Mutating a nanobody against a phage tail assembly chaperone

The target is the phage tail assembly chaperone protein (E, or 41 or 14) from bacteria: MAKQEEAPITIRIGEETYGFRVPGHAEIKFYYDTGSESLYEASRNLVMTCALEKQAIKKLIDAKPALVPQIAVNLMRVAGTGLEVKLENFPKPAAGN

The starting binder is a nanobody, numbered sequentially along its chain: QVQLVESGGGSVQAGGSLRLSCAASGSGVKLSAFGWFRQAPGKEREGVAALLALTRFTYYANSVKGRFTVSLDNAKNTVYLQMNSLKPEDTALYYCAALGPGTIEATGLWDFDYWGQGTQVTVSA

The two are predicted to dock like this:
């Protein structure tokens, strides 16, 4: 079965808009595996791997490297971290200990 | 503040072509992305084509790939939709949309700030 390409997302940065694909399992795994050693390098890899316009993004982040973590956080949000995960109906401990 | 005006709609037989135009006017706000949408009677509005202004990156709905081409004339602040090999199912009210500046935030490709009033395209069998 052929895989359907998901629609891209966009990130507005000042007066420009850049296209990205949503990070998948491999990109997320690499991000967490690498991030404990260097969050910047993990973030840069996520940004470059997901960018649809790679030369434009490389030019941007080479000129303004502080954008790398901000773009990466946004990519992680759309990949899932923007959702709220709650525990509900959690049993309470017994009273009187 | 930003106004989008579509033109170029009309009636055509299946297999024919039409070129839609969308002129942007108003304040000096830079438009960084453009989209074309359509809505057939009784259907939800759907994205057809999008263009990112900096690189001219384009994205098309699967139903129109290979038949429709979006383009931008930056000097005229005008985006176009060339529609070839038209089919009756392309019959719809076609809307232009545009995106202005913003803070760093990811959104869907089909999320836009400004919208035109639409131009009708009718394709007969």
């Amino acid at each position: 079965m052929a895989k359907q390409e998901e629609a891209p997302i966009t990130i507005r940065i000042g007066e420009e808009t850049y296209g990205f694909r949503v990070p998948g399992h491999a990109e997320i795994k690499f991000y967490y595996d690498t991030g404990s050693e260097s969050l910047y390098e993990a973030s840069r890899n996520l940004v470059m791997t997901c960018a649809l316009e790679k030369q434009a993004i490389k030019k941007l982040i080479d000129a303004k490297p502080a954008l790398v973590p901000q773009i990466a956080v946004n990519l992680m949000r759309v990949a899932g971290t923007g959702l709220e995960v709650k525990l509900e109906n959690f049993p309470k401990p017994a009273a009187g200990n | 503040q930003v106004q989008l005006v579509e033109s170029g709609g009309g009636s055509v037989q299946a297999g024919g072509s039409l070129r839609l135009s969308c002129a942007a006017s108003g304040s000096g706000v830079k438009l960084s992305a453009f989209g074309w949408f359509r809505q057939a009677p009784g259907k939800e509005r759907e994205g057809v084509a999008a263009l990112l202004a900096l690189t001219r990156f384009t994205y098309y709905a699967n139903s129109v790939k290979g038949r429709f081409t979006v383009s931008l004339d930056n000097a005229k602040n005008t985006v176009y939709l060339q529609m070839n090999s038209l089919k009756p199912e392309d019959t719809a009210l076609y809307y232009c949309a545009a995106l202005g500046p913003g803070t760093i935030e990811a959104t869907g490709l089909w999320d836009f700030d400004y919208w035109g009033q639409g131009t009708q395209v009718t394709v007969s069998a």

Every structure and binding outcome here comes from a model, and none has been measured.

1. What do L52G in the binder's CDR2 and A106S in its CDR3 do to binding? Predicted binding becomes much weaker. In the parent sequence, meaning the best design so far, L52 rests against target Y18, while A106 touches target I11 and N74 and hydrogen-bonds to N74 through its backbone. The mutant cannot be placed reliably on the target. Removing one nonpolar side chain and making another polar may weaken both patches, and the starting sequence stays.

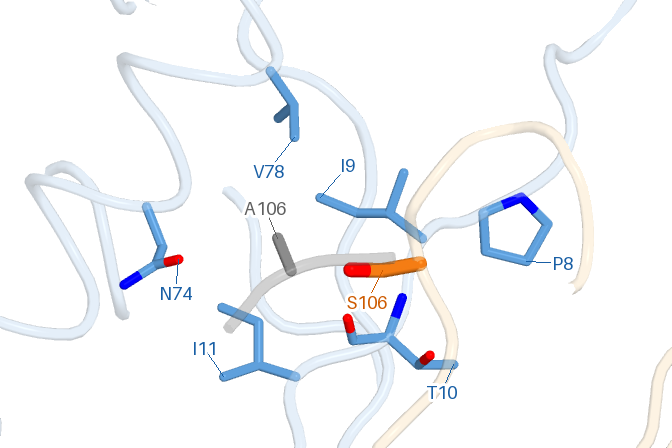
A106S near target I11 and N74, with the mutant laid onto the parent's pose, the old side chain gray, the new one orange and target residues blue. Each close-up shows one of several predicted models, with close polar atoms joined by dashes; the text goes by what most predictions agree on, which may be fewer bonds.

2. Which way does binding move with F57Y in CDR2 and G108P in CDR3? Sharply upward, in the prediction. Y57 lies against target L52 and E53, just as phenylalanine did. G108 only grazed target P8 and T10, and proline merely adds a brush with I9, so the contacts hardly explain the gain. Proline may stiffen the loop between binder T107 and L109, which both pair with the target's backbone, but neither mutation is tested alone. This mutant becomes the parent sequence.

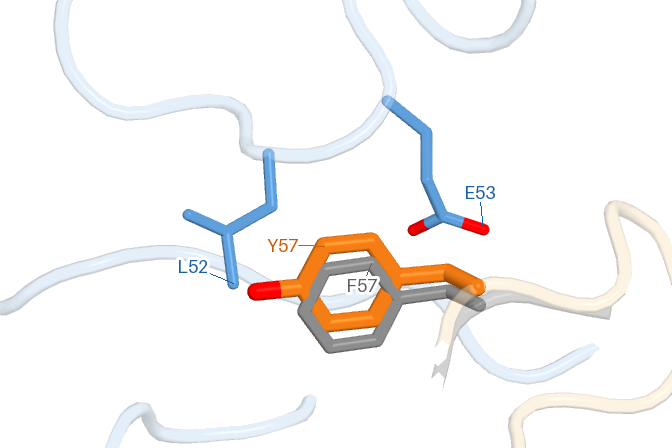
F57Y beside target L52 and E53.

3. True or false: A106S with T107H, both in CDR3, would cost the binder some of its binding? True, and the predicted loss is large. S106 keeps the backbone hydrogen bond to target N74 but loses alanine's close fit against I11 and N74. H107 still pairs with the backbone of target T10, though threonine's additional hydrogen bond to it is gone. Preserving backbone bonds appears insufficient, perhaps because a hydroxyl suits the spot beside I11 poorly. Neither mutation is kept.

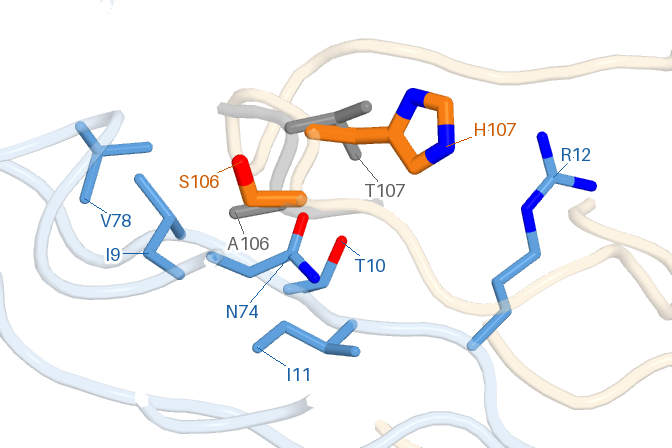
A106S and T107H near target T10, I11 and N74.

4. What consequence do R56G in CDR2 and L109I in CDR3 have? Modelled binding becomes stronger. Position 56 has no lasting contact with the target as either residue. I109 retains leucine's backbone pairing and side-chain contact with target P8, and also reaches T10. Isoleucine branches close to the backbone and favors extended chains, which may suit this stretch, although R56G could also contribute. The gain comes even as binder T107 loses its additional hydrogen bond to T10. Both mutations join the parent sequence.

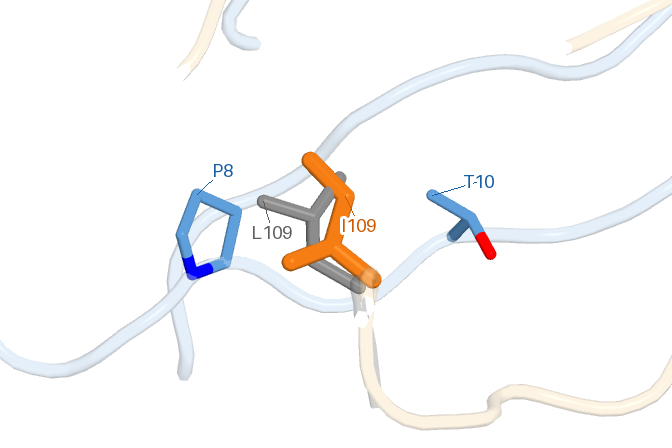
L109I beside target P8 and T10.

5. In which direction do L54I in CDR2 and L99D in CDR3 take binding? Far downward, by prediction. L54 spans target E16 and Y18, whereas isoleucine touches only E16. D99 forms a salt bridge with target R12 but gives up leucine's contact with T17. Despite some new packing nearby, the salt bridge from binder K30 to target E16 and the backbone bond from binder P101 to R12 both disappear. The new charge pair seems not to repay these losses, and the parent sequence stands.

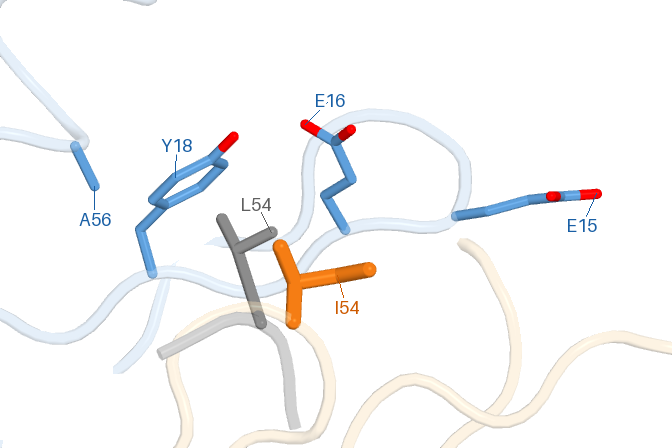
L54I among target E15, E16, Y18 and A56.

6. Is it true that L54F with Y59I, both in CDR2, would weaken binding? Yes, the model predicts a severe loss. In the parent sequence, L54 meets target E16 and Y18, and Y59 covers target A7 and P8. The mutant has no trustworthy bound structure, so its contacts are unknown. A ring may be too bulky at 54, or isoleucine too short at 59. The pair is dropped.

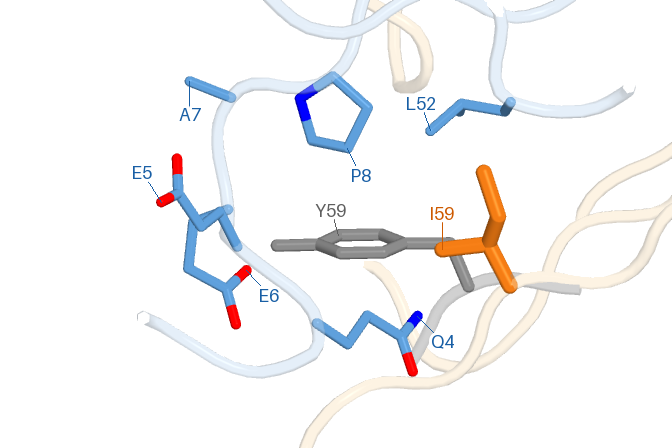
Y59I near target E6, A7 and P8.

7. What happens to binding with G100L and A106V in CDR3? It is predicted to become much weaker. G100 normally hydrogen-bonds to target R12 through its backbone, and A106 nestles against target I11 and N74. The model finds no dependable placement for the mutant. Both mutations add bulk where the binder's backbone approaches the target, so crowding is a plausible cause. Glycine and alanine stay.

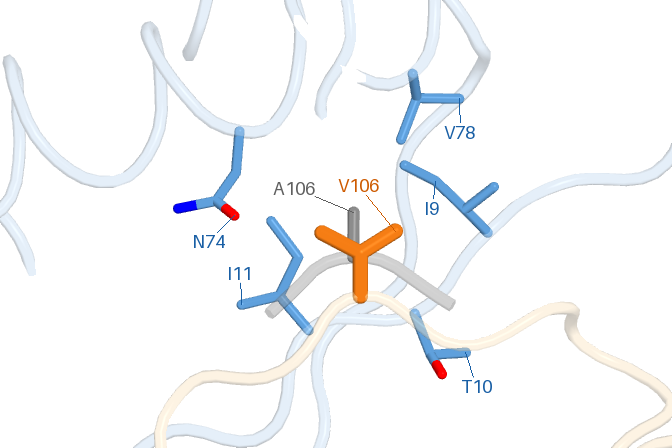
A106V near target I11, N74 and V78.

8. Where does binding go with L99R and I109L in CDR3? Downward, as computed. R99 keeps leucine's contacts with target R12 and T17 and adds a hydrogen bond to T10, but it brings a positive charge close to R12. Returning to leucine at 109 preserves the P8 contacts and forfeits the one with T10. Repulsion, lost packing or both may outweigh the new contacts that binder Y59 makes with target E5, E6 and A7. The parent sequence is unchanged.

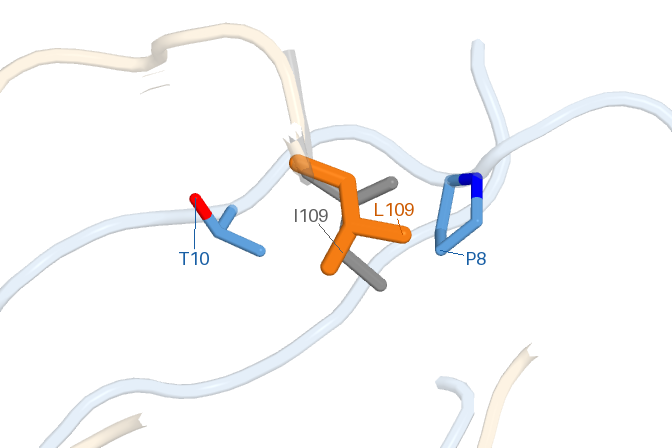
I109L beside target P8 and T10.

9. True or false: L52F in CDR2 with I109V in CDR3 would reduce binding? True, predicted binding falls steeply. Binder L52 touches target T10 and Y18 in the parent sequence, and phenylalanine extends this to T17 and G19. V109 keeps isoleucine's contacts with target P8 and T10. Binder Y59 and T107 gain hydrogen bonds, while A106 loses its packing against target N74. The contacts do not readily explain so large a fall, and a longer list of them is no guarantee of improvement. Both mutations are discarded.

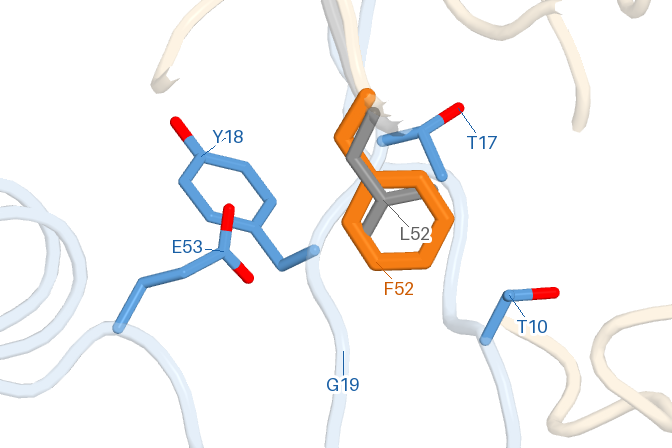
L52F among target T10, T17, Y18 and G19.

10. How do T55H in CDR2 and L99W in CDR3 affect binding? The model has it becoming much weaker. T55 both touches and hydrogen-bonds to target E53, and histidine abandons that residue for target A56. W99 meets target R12 and T17 as leucine did, gaining no new partner for its bulk. Binder T107 recovers its bond to target T10, yet the lost E53 bond or a cramped tryptophan may matter more. The parent sequence holds.

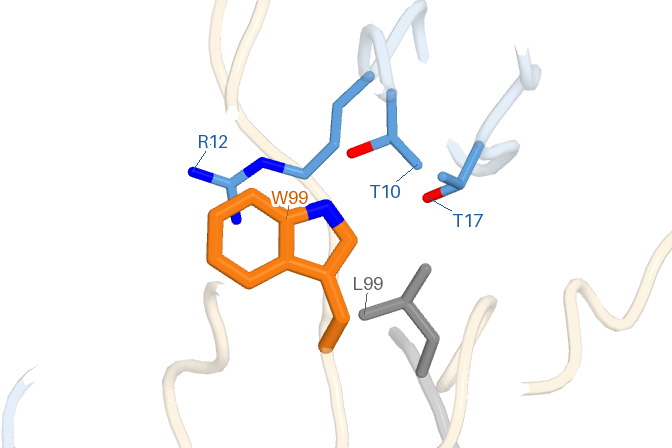
L99W near target T10, R12 and T17.

11. Which way do L99D and G102Y in CDR3 push binding? A long way down, in the prediction. L99 ordinarily lies against target R12 and T17, while G102 only skims R12 and G14. No convincing complex emerges for the mutant. Aspartate removes a nonpolar surface, and tyrosine may disturb a loop shape that relies on glycine's flexibility. Neither is carried forward.

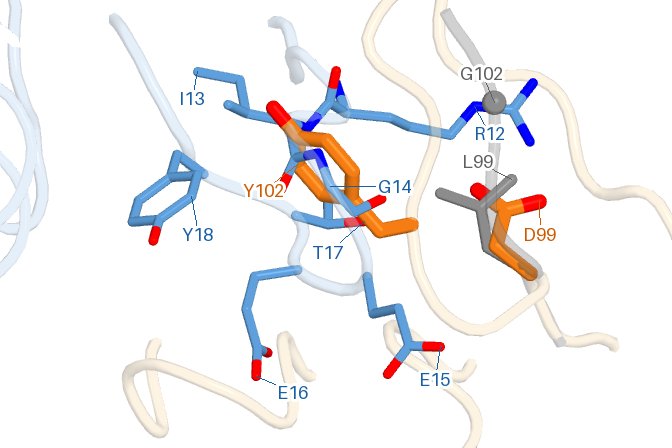
G102Y and L99D near target R12, G14 and T17, with the mutant laid onto the parent's pose.

12. Would it be true to say that Y59M in CDR2 with T103S in CDR3 costs binding? Yes, some predicted binding is lost. Methionine keeps tyrosine's contact with target P8 but lets go of A7. Position 103 has only a glancing contact with target R12 as either residue. Binder I104, A106 and T107 pick up contacts with target N74, I9 and T10, respectively, without rescuing the result. A flat ring may cover A7 and P8 better than a flexible chain, though T103S could share the blame. The parent sequence remains.

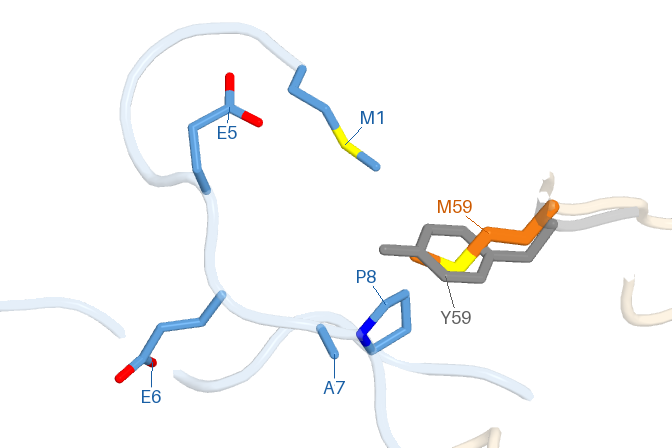
Y59M near target A7 and P8.

13. What consequence do L99T and G102E in CDR3 have for binding? It is expected to become much weaker. The shorter T99 touches target R12 but no longer T17. E102 goes beyond glycine's light contact, meeting target I13 and hydrogen-bonding to the backbone of G14. Binder T107 regains its bond to target T10, but G100 loses its backbone bond to R12, and I104 parts from target I11. The new contacts may come at the price of distorting the loop, and the mutant is set aside.

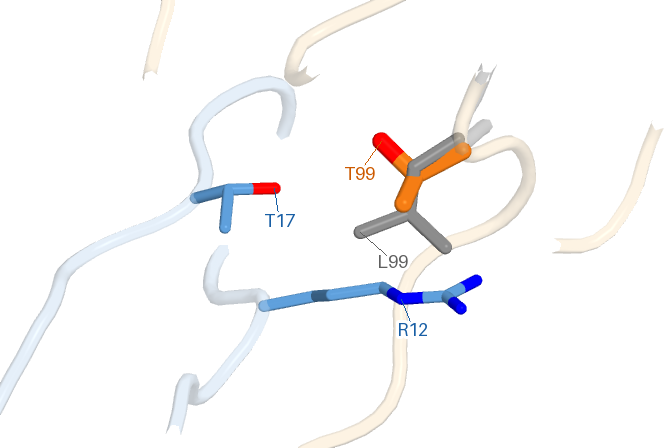
L99T beside target R12 and T17.

14. Which direction does binding take with L54V in CDR2 and P108F in CDR3? Strongly downward, according to the model. Like isoleucine before it, V54 keeps target E16 and loses Y18. F108 reaches target V78, where proline only brushed P8, I9 and T10. Other CDR2 residues gain packing, but binder K30 loses its salt bridge to E16, and I104 its contact with target I11. Less reach at 54 and less rigidity at 108 could each contribute. Leucine and proline are retained.

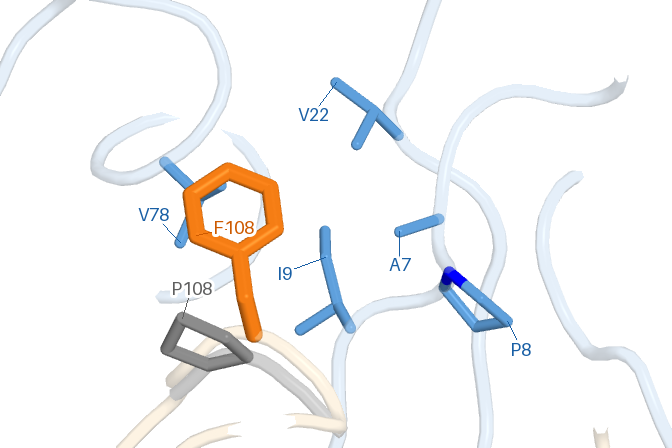
P108F near target P8, I9 and V78.

15. True or false: L54S in CDR2 with D113N in CDR3 would take away some binding? True, and the computed drop is large. S54 still touches target E16 and hydrogen-bonds to the backbone of T17, but it too loses Y18. Neutral N113 cannot form aspartate's salt bridge with target R12 and scarcely meets it. Binder L99 also slips off T17. One new hydrogen bond is probably poor compensation for both nonpolar contact and a charge pair. The parent sequence stays as it is.

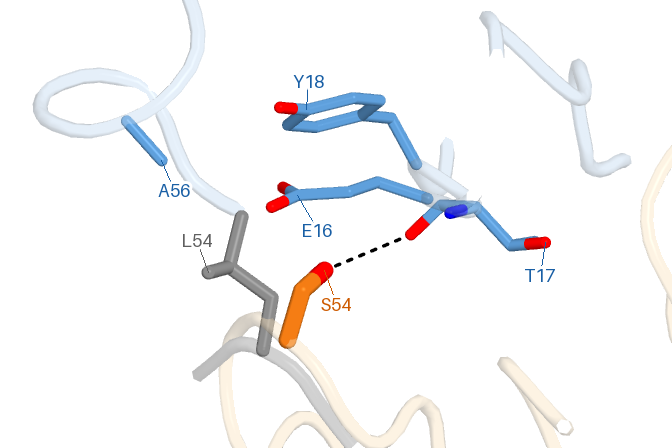
L54S among target E16, T17 and Y18.

16. What do L99W and G100D in CDR3 do to binding? They make it much weaker in the prediction. In the parent sequence, both positions engage target R12, L99 through its side chain and G100 through its backbone. Aspartate might seem a natural partner for arginine, but the model cannot settle on a bound arrangement. Position 100 may have no room for a side chain, although tryptophan could also be responsible. Neither mutation survives.

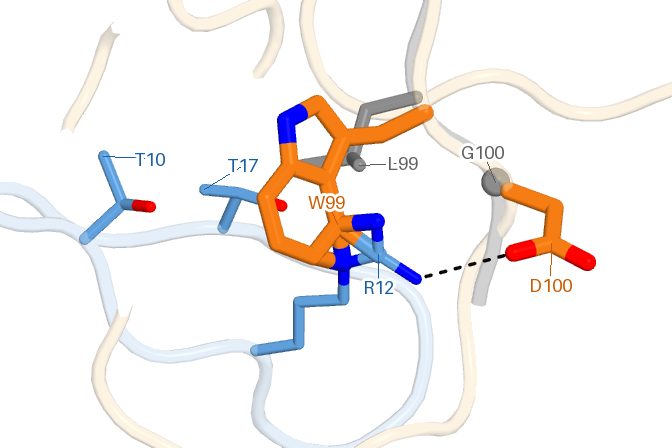
L99W and G100D near target T10, R12 and T17.

17. Where do G100R and I109T in CDR3 move binding? Far downward, as modelled. The mutant's position on the target is too uncertain to read contacts from. Arginine adds bulk and positive charge where G100 bonds to target R12, and threonine puts a hydroxyl where I109 lies against target P8 and T10. Since nonpolar, acidic and basic replacements of G100 have all accompanied this kind of result, size or backbone shape seems a likelier cause than charge. The pair is not adopted.

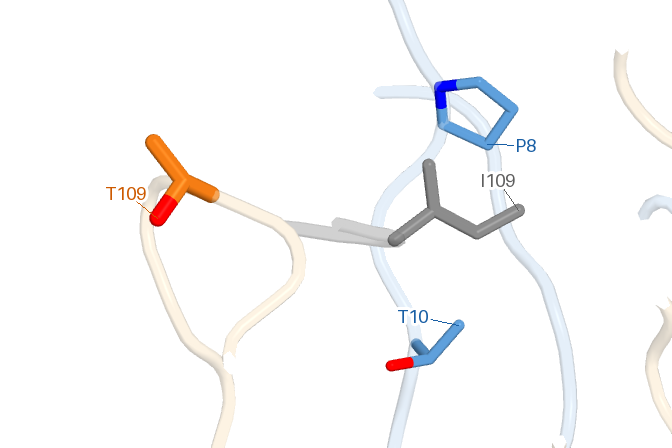
I109T beside target P8 and T10, with the mutant laid onto the parent's pose.

18. Is it true that L99I with I109T, both in CDR3, would cost binding? Yes, a great deal of predicted binding is lost. No reliable complex is found, so the fate of L99's contacts with target R12 and T17, and of I109's with P8 and T10, is unknown. The mutations look conservative, but one shifts a branch point and the other adds polarity, and either could spoil a close fit. The parent sequence is kept.

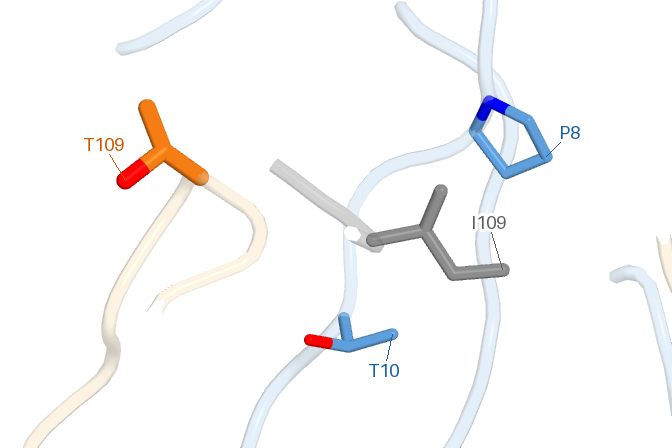
I109T near target P8 and T10, shown with the mutant superposed on the parent's pose.

The best design overall is the fourth mutant, carrying R56G, F57Y, G108P and L109I: QVQLVESGGGSVQAGGSLRLSCAASGSGVKLSAFGWFRQAPGKEREGVAALLALTGYTYYANSVKGRFTVSLDNAKNTVYLQMNSLKPEDTALYYCAALGPGTIEATPIWDFDYWGQGTQVTVSA

Its predicted binding is much stronger than that of the start, and the model has moderate confidence in its interface.

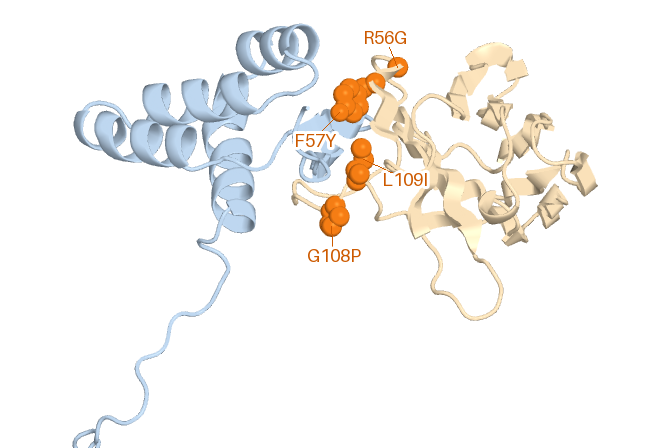
The whole final complex, with the target pale blue, the binder pale orange and the side chains that differ from the start as orange spheres.

What, then, does this target want from a binder? Because the mutations come in pairs, each preference is an inference. The predictions favor a CDR3 that pairs with the target's backbone at P8 and T10, using T107 and I109 with proline between them. They favor a small alanine at 106 against target I11 and N74, and a nonpolar I104 against I11 and I13. Around target R12, they favor leucine at 99, backbone hydrogen bonds from G100 and P101, glycine at 102 and a negative charge at 113.

In CDR2, the predictions favor leucines at 52 and 54 against target Y18, threonine at 55 bonding to target E53, and tyrosines at 57 and 59, lying against target L52 and E53 and against A7 and P8, respectively. Glycine is accepted at 56. In CDR1, K30 and S32 are never varied and supply a salt bridge to target E16 and a hydrogen bond to T17.

The predictions argue against side chains at 100 and 102, extra bulk or polarity at 106, threonine at 109, and every replacement tried for the binder's leucines at 52, 54 and 99, even isoleucine at the latter two. Above all, they disfavor giving up an established close fit for a new hydrogen bond, salt bridge or larger ring.